Designing a minibinder against dihydroorotate dehydrogenase

The target is dihydroorotate dehydrogenase from Pseudomonadota.

Target sequence: MNDIYKVLTENEWNEACLKGYIDTPLDQEDGFIHFSSARQLALTLQLYFKNEENLVLLQIDTSKLNEEIIFEEVNSKNRKGKFPHLYGKLSVNDVLDRWNIGRGAFKLPNDILATAEKNI

Starting binder sequence: MNDAALILAIIYSSKFADDPNITYKKGAAKFKKELKNNKKIRKYFSESVRKELFSLFLEFFKKAIKRRQ

Co-folded model of the target and the binder:
């Protein structure tokens, strides 16, 4: 379970630090906290953050969560596969590690990513 | 820090940690060989960035195999 990540805009992270818990407008609309696994990060960045210059990547300490992470398919053409969801609050204290990342992370070629996932 | 290298290190560390029998030493050797043999990575990343990528892989991989326990 150490492969659970959350991507935020800088504004979303700043708001989270002020209020002590982490959510996004999409999390609020859907009623659960959206995460990505390690292998889903490139897809998340391409689908939801392609226009963002500066982002915050969070690695989540799932051992401290009061609720279980549930892997679910969503009914969306753009979100194939099972994604980690949390039905509950995510505290800023649940963050294991944090990185500031820029637009360069979004430019990984698909053939490099396909090779990385090959021969599992 | 190279952000593309960070993301790729996260992906590879997760992939290699999926093998329940892999050790830190074996995973490090496997990724070192991957970086040597993967022409797409070598074309895309300079030598200095590939060294950073390997270092980042080791950090994430160590955490990934430790958390299995």
């Amino acid at each position: 379970m150490n492969d659970i990540y959350k991507v935020l805009t800088e504004n979303e992270w700043n708001e989270a630090c002020l209020k002590g818990y982490i959510d996004t407008p999409l999390d609020q609309e859907d009623g659960f906290i959206h995460f990505s696994s390690a292998r889903q990060l490139a897809l998340t960045l391409q689908l939801y953050f392609k226009n963002e210059e500066n982002l915050v990547l969070l690695q989540i300490d799932t051992s401290k969560l009061n609720e279980e992470i549930i892997f679910e398919e969503v009914n969306s053409k753009n979100r194939k596969g099972k994604f980690p969801h949390l039905y509950g609050k995510l505290s800023v204290n649940d963050v294991l590690d944090r990185w500031n990342i820029g637009r360069g992370a979004f430019k990984l070629p698909n053939d490099i990513l396909a090779t990385a996932e090959k021969n599992i | 820090m190279n952000d593309a290298a960070l993301i790729l290190a996260i992906i590879y560390s997760s992939k290699f940690a999926d093998d329940p029998n892999i050790t830190y030493k074996k995973g490090a050797a496997k990724f070192k060989k991957e970086l040597k043999n993967n022409k797409k990575i070598r074309k895309y990343f300079s030598e200095s960035v590939r060294k950073e990528l390997f270092s980042l892989f080791l950090e994430f991989f160590k955490k990934a195999i430790k958390r299995r326990q």

Every structure here is computed, and every effect comes from comparing predicted interfaces rather than from measurement.

Variant 1. What do the binder replacements D3→S/K40→A do? Prediction: they give a better predicted binder, which becomes the parent sequence. In helix 1, S3 keeps the aspartate's contacts with target I101 and A105 and its hydrogen bond to the G102 backbone. In helix 3, K40 rests against target D111, whereas A40 only grazes D111 and I112. Binder I7 also gains contact with target A105, but neither replacement can be credited alone.

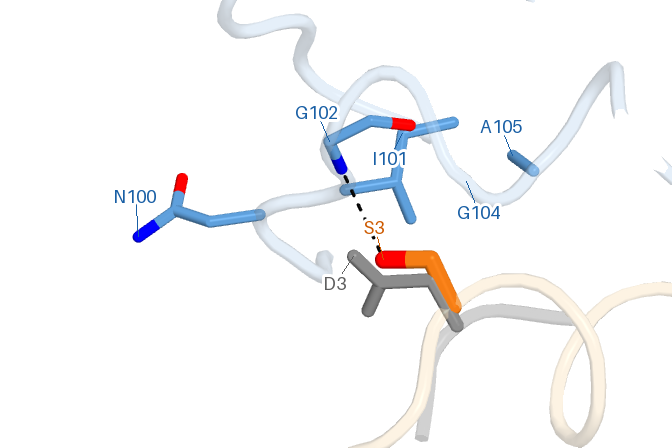
D3→S, with the old side chain in gray, the new one in orange, and target residues including I101, G102 and A105 in blue. In every panel, a dashed line is a polar contact in that particular model; some don't hold up in repeat predictions, and the text doesn't count them.

Variant 2. How does S3→E fare? Prediction: it is computed to be unfavorable, so serine stays. Glutamate keeps the backbone hydrogen bond and even adds packing against target G102. Lost contacts therefore do not explain the result, though the extra length or charge may suit this site poorly.

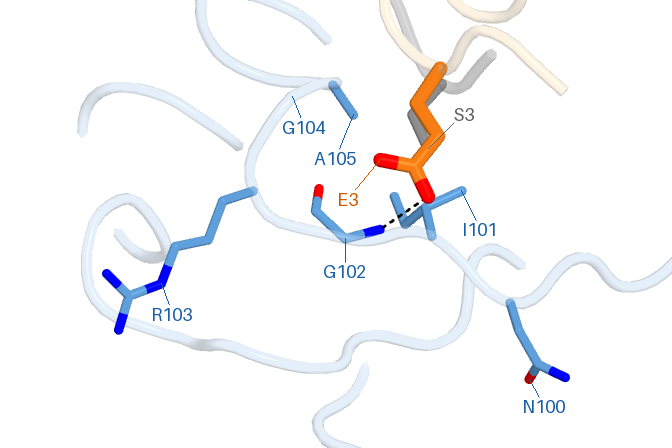
S3→E beside target I101, G102 and A105.

Variant 3. What about K15→L/F16→I, farther along helix 1? Prediction: the calculation favors the pair, and both are carried forward. L15 gives up the lysine's hydrogen bond to the target T115 backbone, keeps R39 and A116, and adds E117 and I120. I16 also reaches target I120, where phenylalanine has no steady partner. Broader nonpolar packing plausibly outweighs the loss of that bond and of binder I7's contact with target A105.

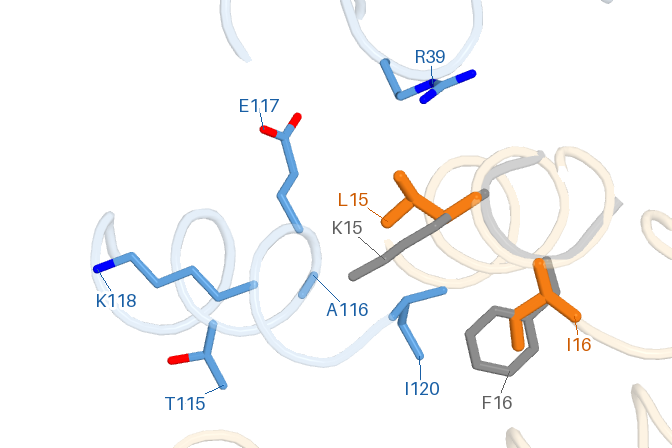
K15→L/F16→I with target R39, T115, A116, E117 and I120.

Variant 4. What does S3→E do in this new parent sequence? Prediction: it again makes a poorer predicted binder and is dropped. Glutamate trades target F106 for A105 and this time loses the hydrogen bond to G102. Since that bond survives in variant 2, a preference for a small, neutral side chain fits both results better.

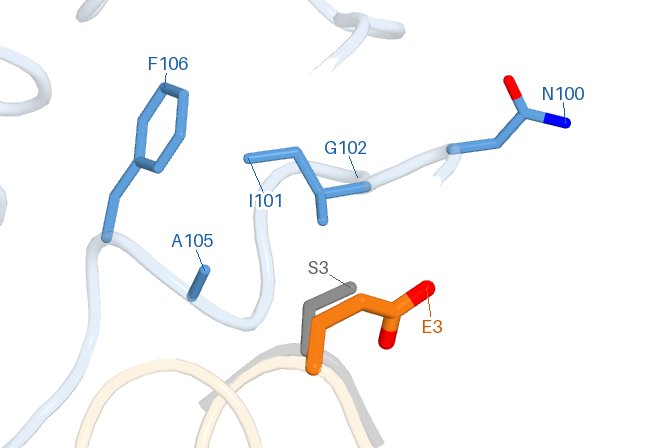
S3→E near target I101, G102, A105 and F106.

Variant 5. What follows from A4→I in helix 1? Prediction: it is strongly disfavored, and alanine remains. Isoleucine keeps the contact with target L108 and adds G104, so the contacts show no obvious fault. Its side chain branches close to the backbone, which may sit awkwardly between the binder helix and the target loop.

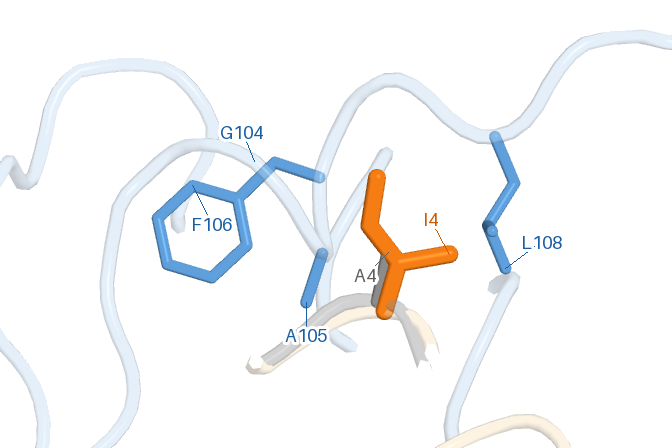
A4→I with target G104 and L108.

Variant 6. Does A17→L, also in helix 1, make a difference? Prediction: it is computed to be favorable and joins the parent sequence. Neither residue makes steady contact with the target, although binder S3 gains packing against target G102. The benefit is presumably indirect, and the contacts do not establish its cause.

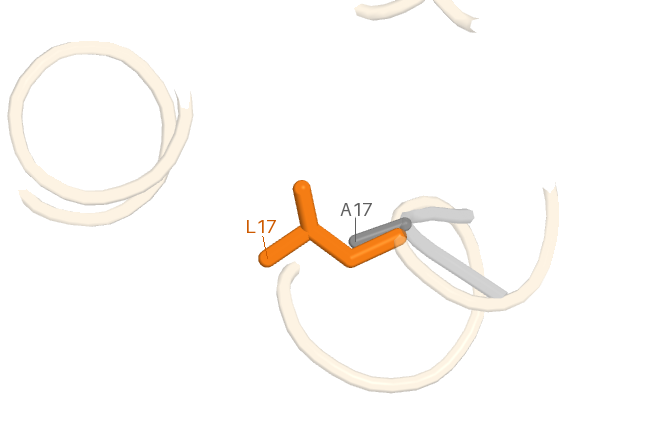
A17→L, with no target residue close enough to be drawn.

Variant 7. How does L6→H/K63→L compare? Prediction: this is a far poorer predicted binder, and neither replacement is kept. H6 still lies against target W99 but is more polar than leucine. In helix 4, L63 loses the lysine's salt bridge to target D97, and elsewhere binder S14 loses a hydrogen bond to target R39. Either replacement could be responsible.

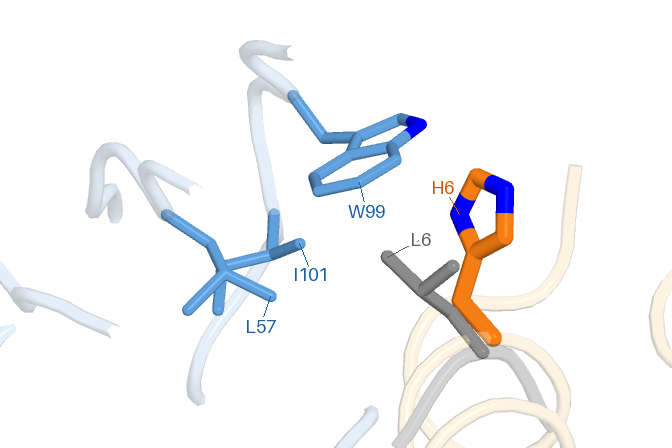
L6→H among target L57, W99 and I101.

Variant 8. What is the effect of A40→E? Prediction: it is essentially neutral, and the parent sequence stands. Like alanine, glutamate touches target D111 and I112, but it brings a negative charge close to that of D111. Any repulsion appears to be small or offset.

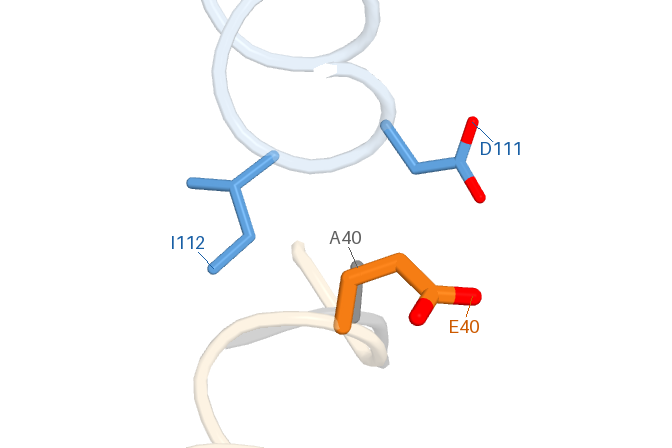
A40→E next to target D111 and I112.

Variant 9. What happens with Y12→E in helix 1? Prediction: the calculation disfavors it, so tyrosine stays. Y12 lies against target A116 and I120, whereas glutamate finds no lasting partner. Binder L15 and I16 also lose target I120, and binder L8 loses target L108, suggesting that the aromatic ring supports a wider nonpolar patch.

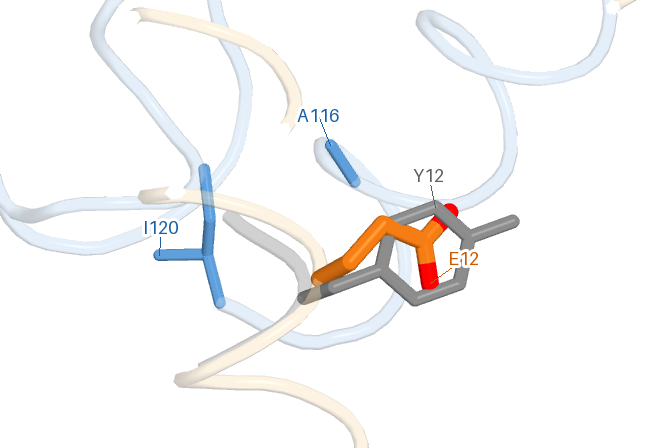
Y12→E with target A116 and I120.

Variant 10. Where does I7→V/R67→K lead? Prediction: to a poorer predicted binder, which is set aside. I7 nestles against target L41, L45 and L108, while the smaller valine only brushes L45, A105 and L108. In helix 4, K67 loses the arginine's salt bridge to target D3. Binder E34 also loses its hydrogen bond to target N119. Even conservative replacements can alter reach, which may matter at either position.

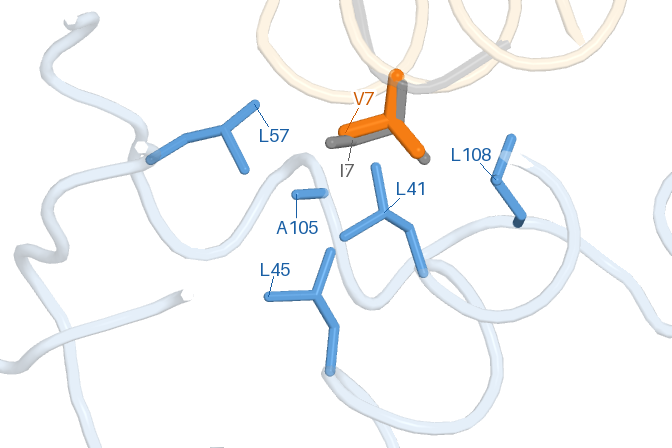
I7→V among target L41, L45, A105 and L108.

Variant 11. How is Y44→K/K63→I received? Prediction: it is computed to be highly unfavorable and is discarded. In helix 3, K44 keeps the hydrogen bond to the target K107 backbone but lacks the tyrosine's packing against P109 and I112. I63 cannot form the salt bridge to target D97. The binder also shifts on the target, perhaps because two separate anchors are disturbed together.

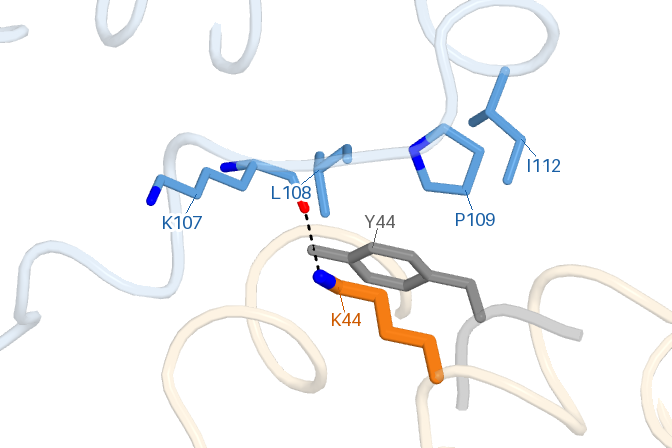
Y44→K beside target K107, P109 and I112.

Variant 12. And A4→Y/Y44→V? Prediction: the pair is disfavored, leaving the parent sequence unchanged. Y4 keeps target L108 and adds K107. V44 retains only target P109, losing I112 and the hydrogen bond to K107, while binder S3 loses packing against target G102 and A105. These losses may outweigh anything the new ring offers.

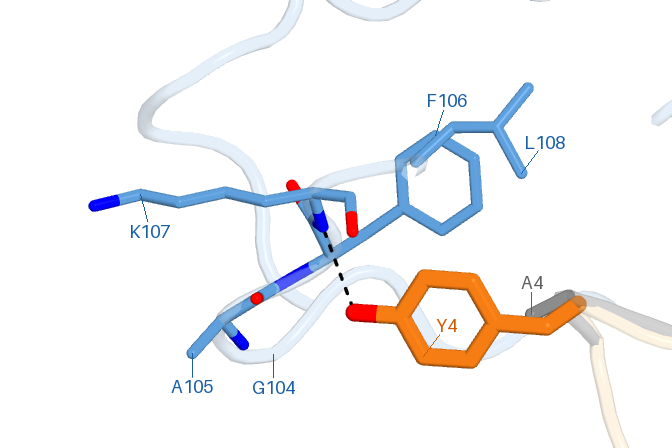
A4→Y near target K107 and L108.

Variant 13. What comes of A4→E/A40→E? Prediction: a better predicted binder, and both replacements enter the parent sequence. E4 touches target L108 as alanine does, and E40 again sits by target D111 and I112. Because A40→E alone is neutral in variant 8, the gain probably comes from E4 or from the combination. The contacts do not explain it: binder S3 loses target A105, and binder S14 loses its hydrogen bond to target R39.

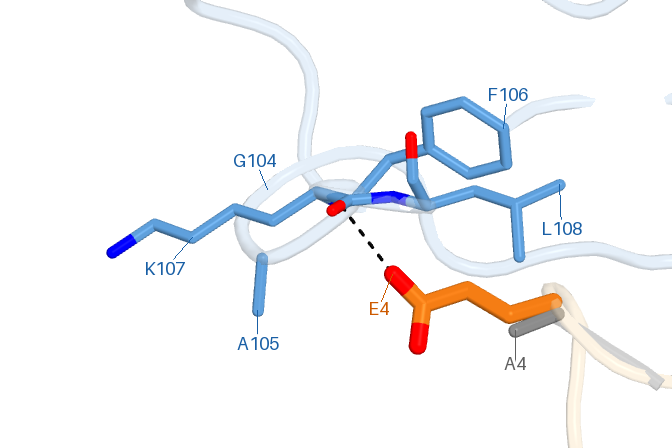
A4→E with the target loop from G104 to L108.

Variant 14. How does helix 1 respond to I7→L/L8→K? Prediction: the calculation strongly disfavors this variant, and it is dropped. L7 keeps target L41 and L45 and adds A105. K8 keeps target L108 and gains P109 and a hydrogen bond to the K107 backbone, but loses I112. Binder Y12 exchanges target A116 and I120 for I112. A charge in this nonpolar patch may be costly, though the altered shape at position 7 could also contribute.

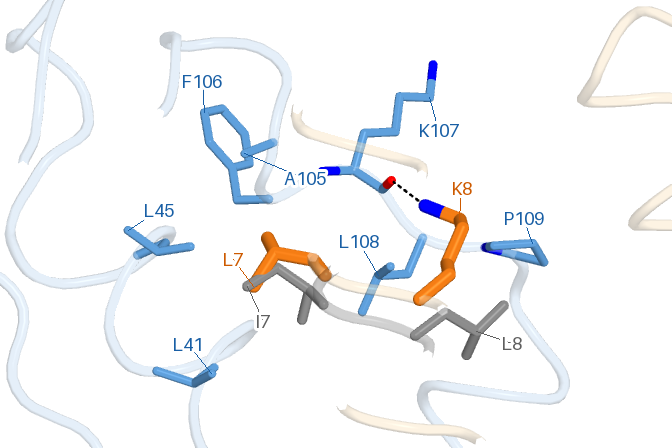
I7→L/L8→K with target L41, L45, K107, L108 and P109.

Variant 15. What does N38→Q/Y44→D bring? Prediction: it is computed to be unfavorable and is not kept. Binder loop residue 38 switches from target T115 to I112. The short, charged D44 keeps none of the tyrosine's contacts, and binder L8 loses target I112. The missing ring is a plausible cause, but its effect is not isolated.

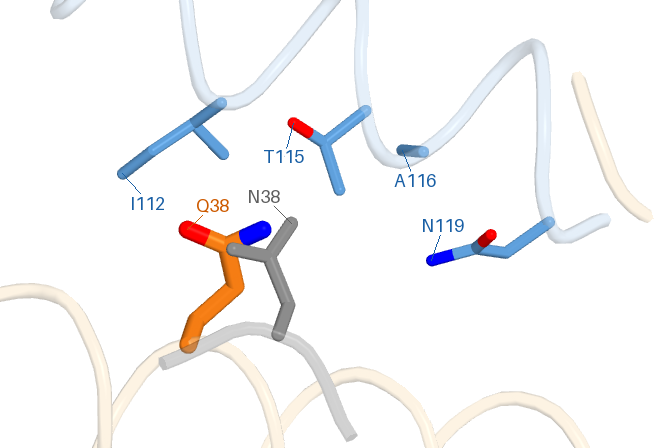
N38→Q near target I112 and T115.

Variant 16. What if S3→D/L15→K restores two starting residues? Prediction: the result is a poorer predicted binder, so S3 and L15 stay. Both positions keep their partners, and K15 adds a hydrogen bond to the target E117 backbone, while binder N38 loses target T115. The contacts explain little, although partly shielding charged groups from water may carry a cost.

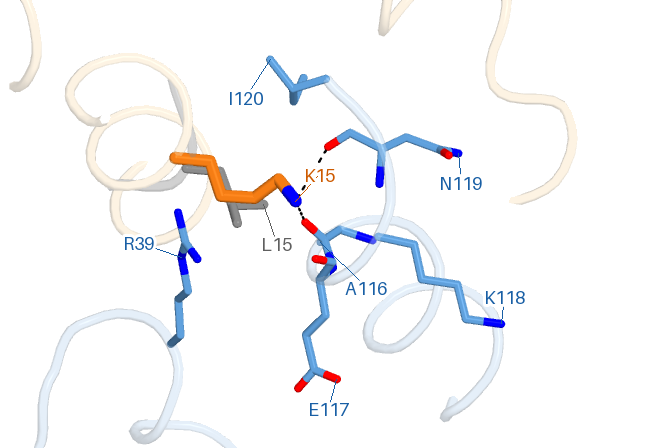
L15→K among target R39, A116, E117 and I120.

Variant 17. Does K63→R matter? Prediction: it makes no appreciable difference, and lysine is retained. Arginine forms the same salt bridge with target D97, suggesting that either positive side chain can serve here.

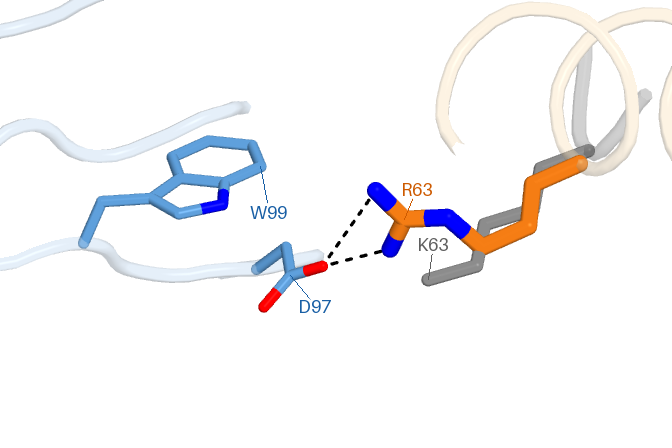
K63→R beside target D97 and W99.

Variant 18. How does D18→E/Y44→R turn out? Prediction: it is a much poorer predicted binder and is not adopted. In helix 1, E18 preserves the salt bridge to target R39 and adds packing against it. R44 keeps target P109 and the hydrogen bond to K107 but loses I112, and binder R67 loses a salt bridge to target D61. Arginine may be a poor substitute for the ring, though E18 could share the blame.

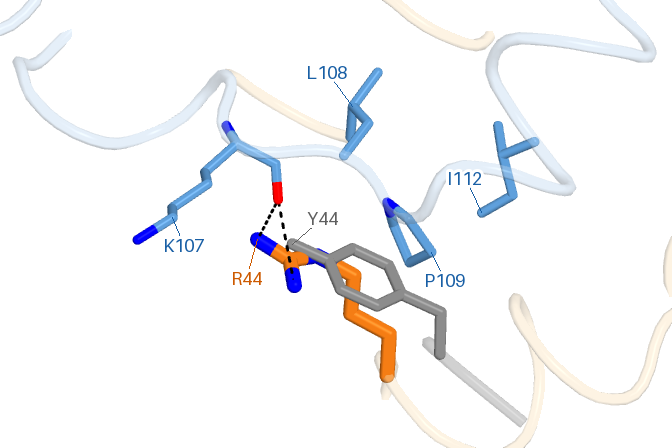
Y44→R with target K107, P109 and I112.

The best design overall is variant 13, a far better predicted binder than the start, with a confidently modelled interface. It carries D3→S/A4→E/K15→L/F16→I/A17→L/K40→E.

Final binder sequence: MNSEALILAIIYSSLILDDPNITYKKGAAKFKKELKNNKEIRKYFSESVRKELFSLFLEFFKKAIKRRQ

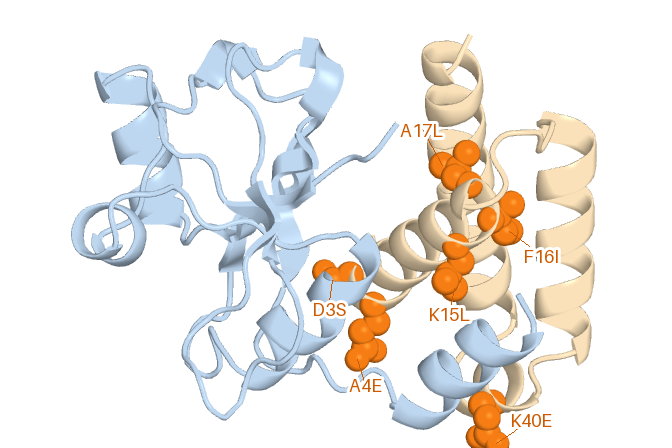
The whole final complex, with the target pale blue, the binder pale orange, and side chains that differ from the start as orange spheres.

Against this target, the predictions favor a largely nonpolar face on binder helix 1. L6 meets target W99, I7 meets target L41 and L45, and L8 meets target L108 and I112, while binder Y12, L15 and I16 gather around target I120. Near the start of that helix, they favor a small, neutral serine at position 3 and, alongside E40, glutamate at position 4. Leucine is preferred to alanine at position 17, despite having no steady target contact.

In helix 3, the predictions favor keeping Y44, which combines a hydrogen bond to the target K107 backbone with packing against P109 and I112. Every variant that replaces it is disfavored, although each also carries a second replacement. Modelled salt bridges complete the interface: binder D18 with target R39, lysine or arginine at 63 with target D97, and binder R67 with target D3 and D61. The calculations argue most directly against glutamate at 3 or 12 and isoleucine at 4. From paired replacements, they also suggest avoiding polar residues at 6 and 8, changes to I7, and removal of the positive charge at 63.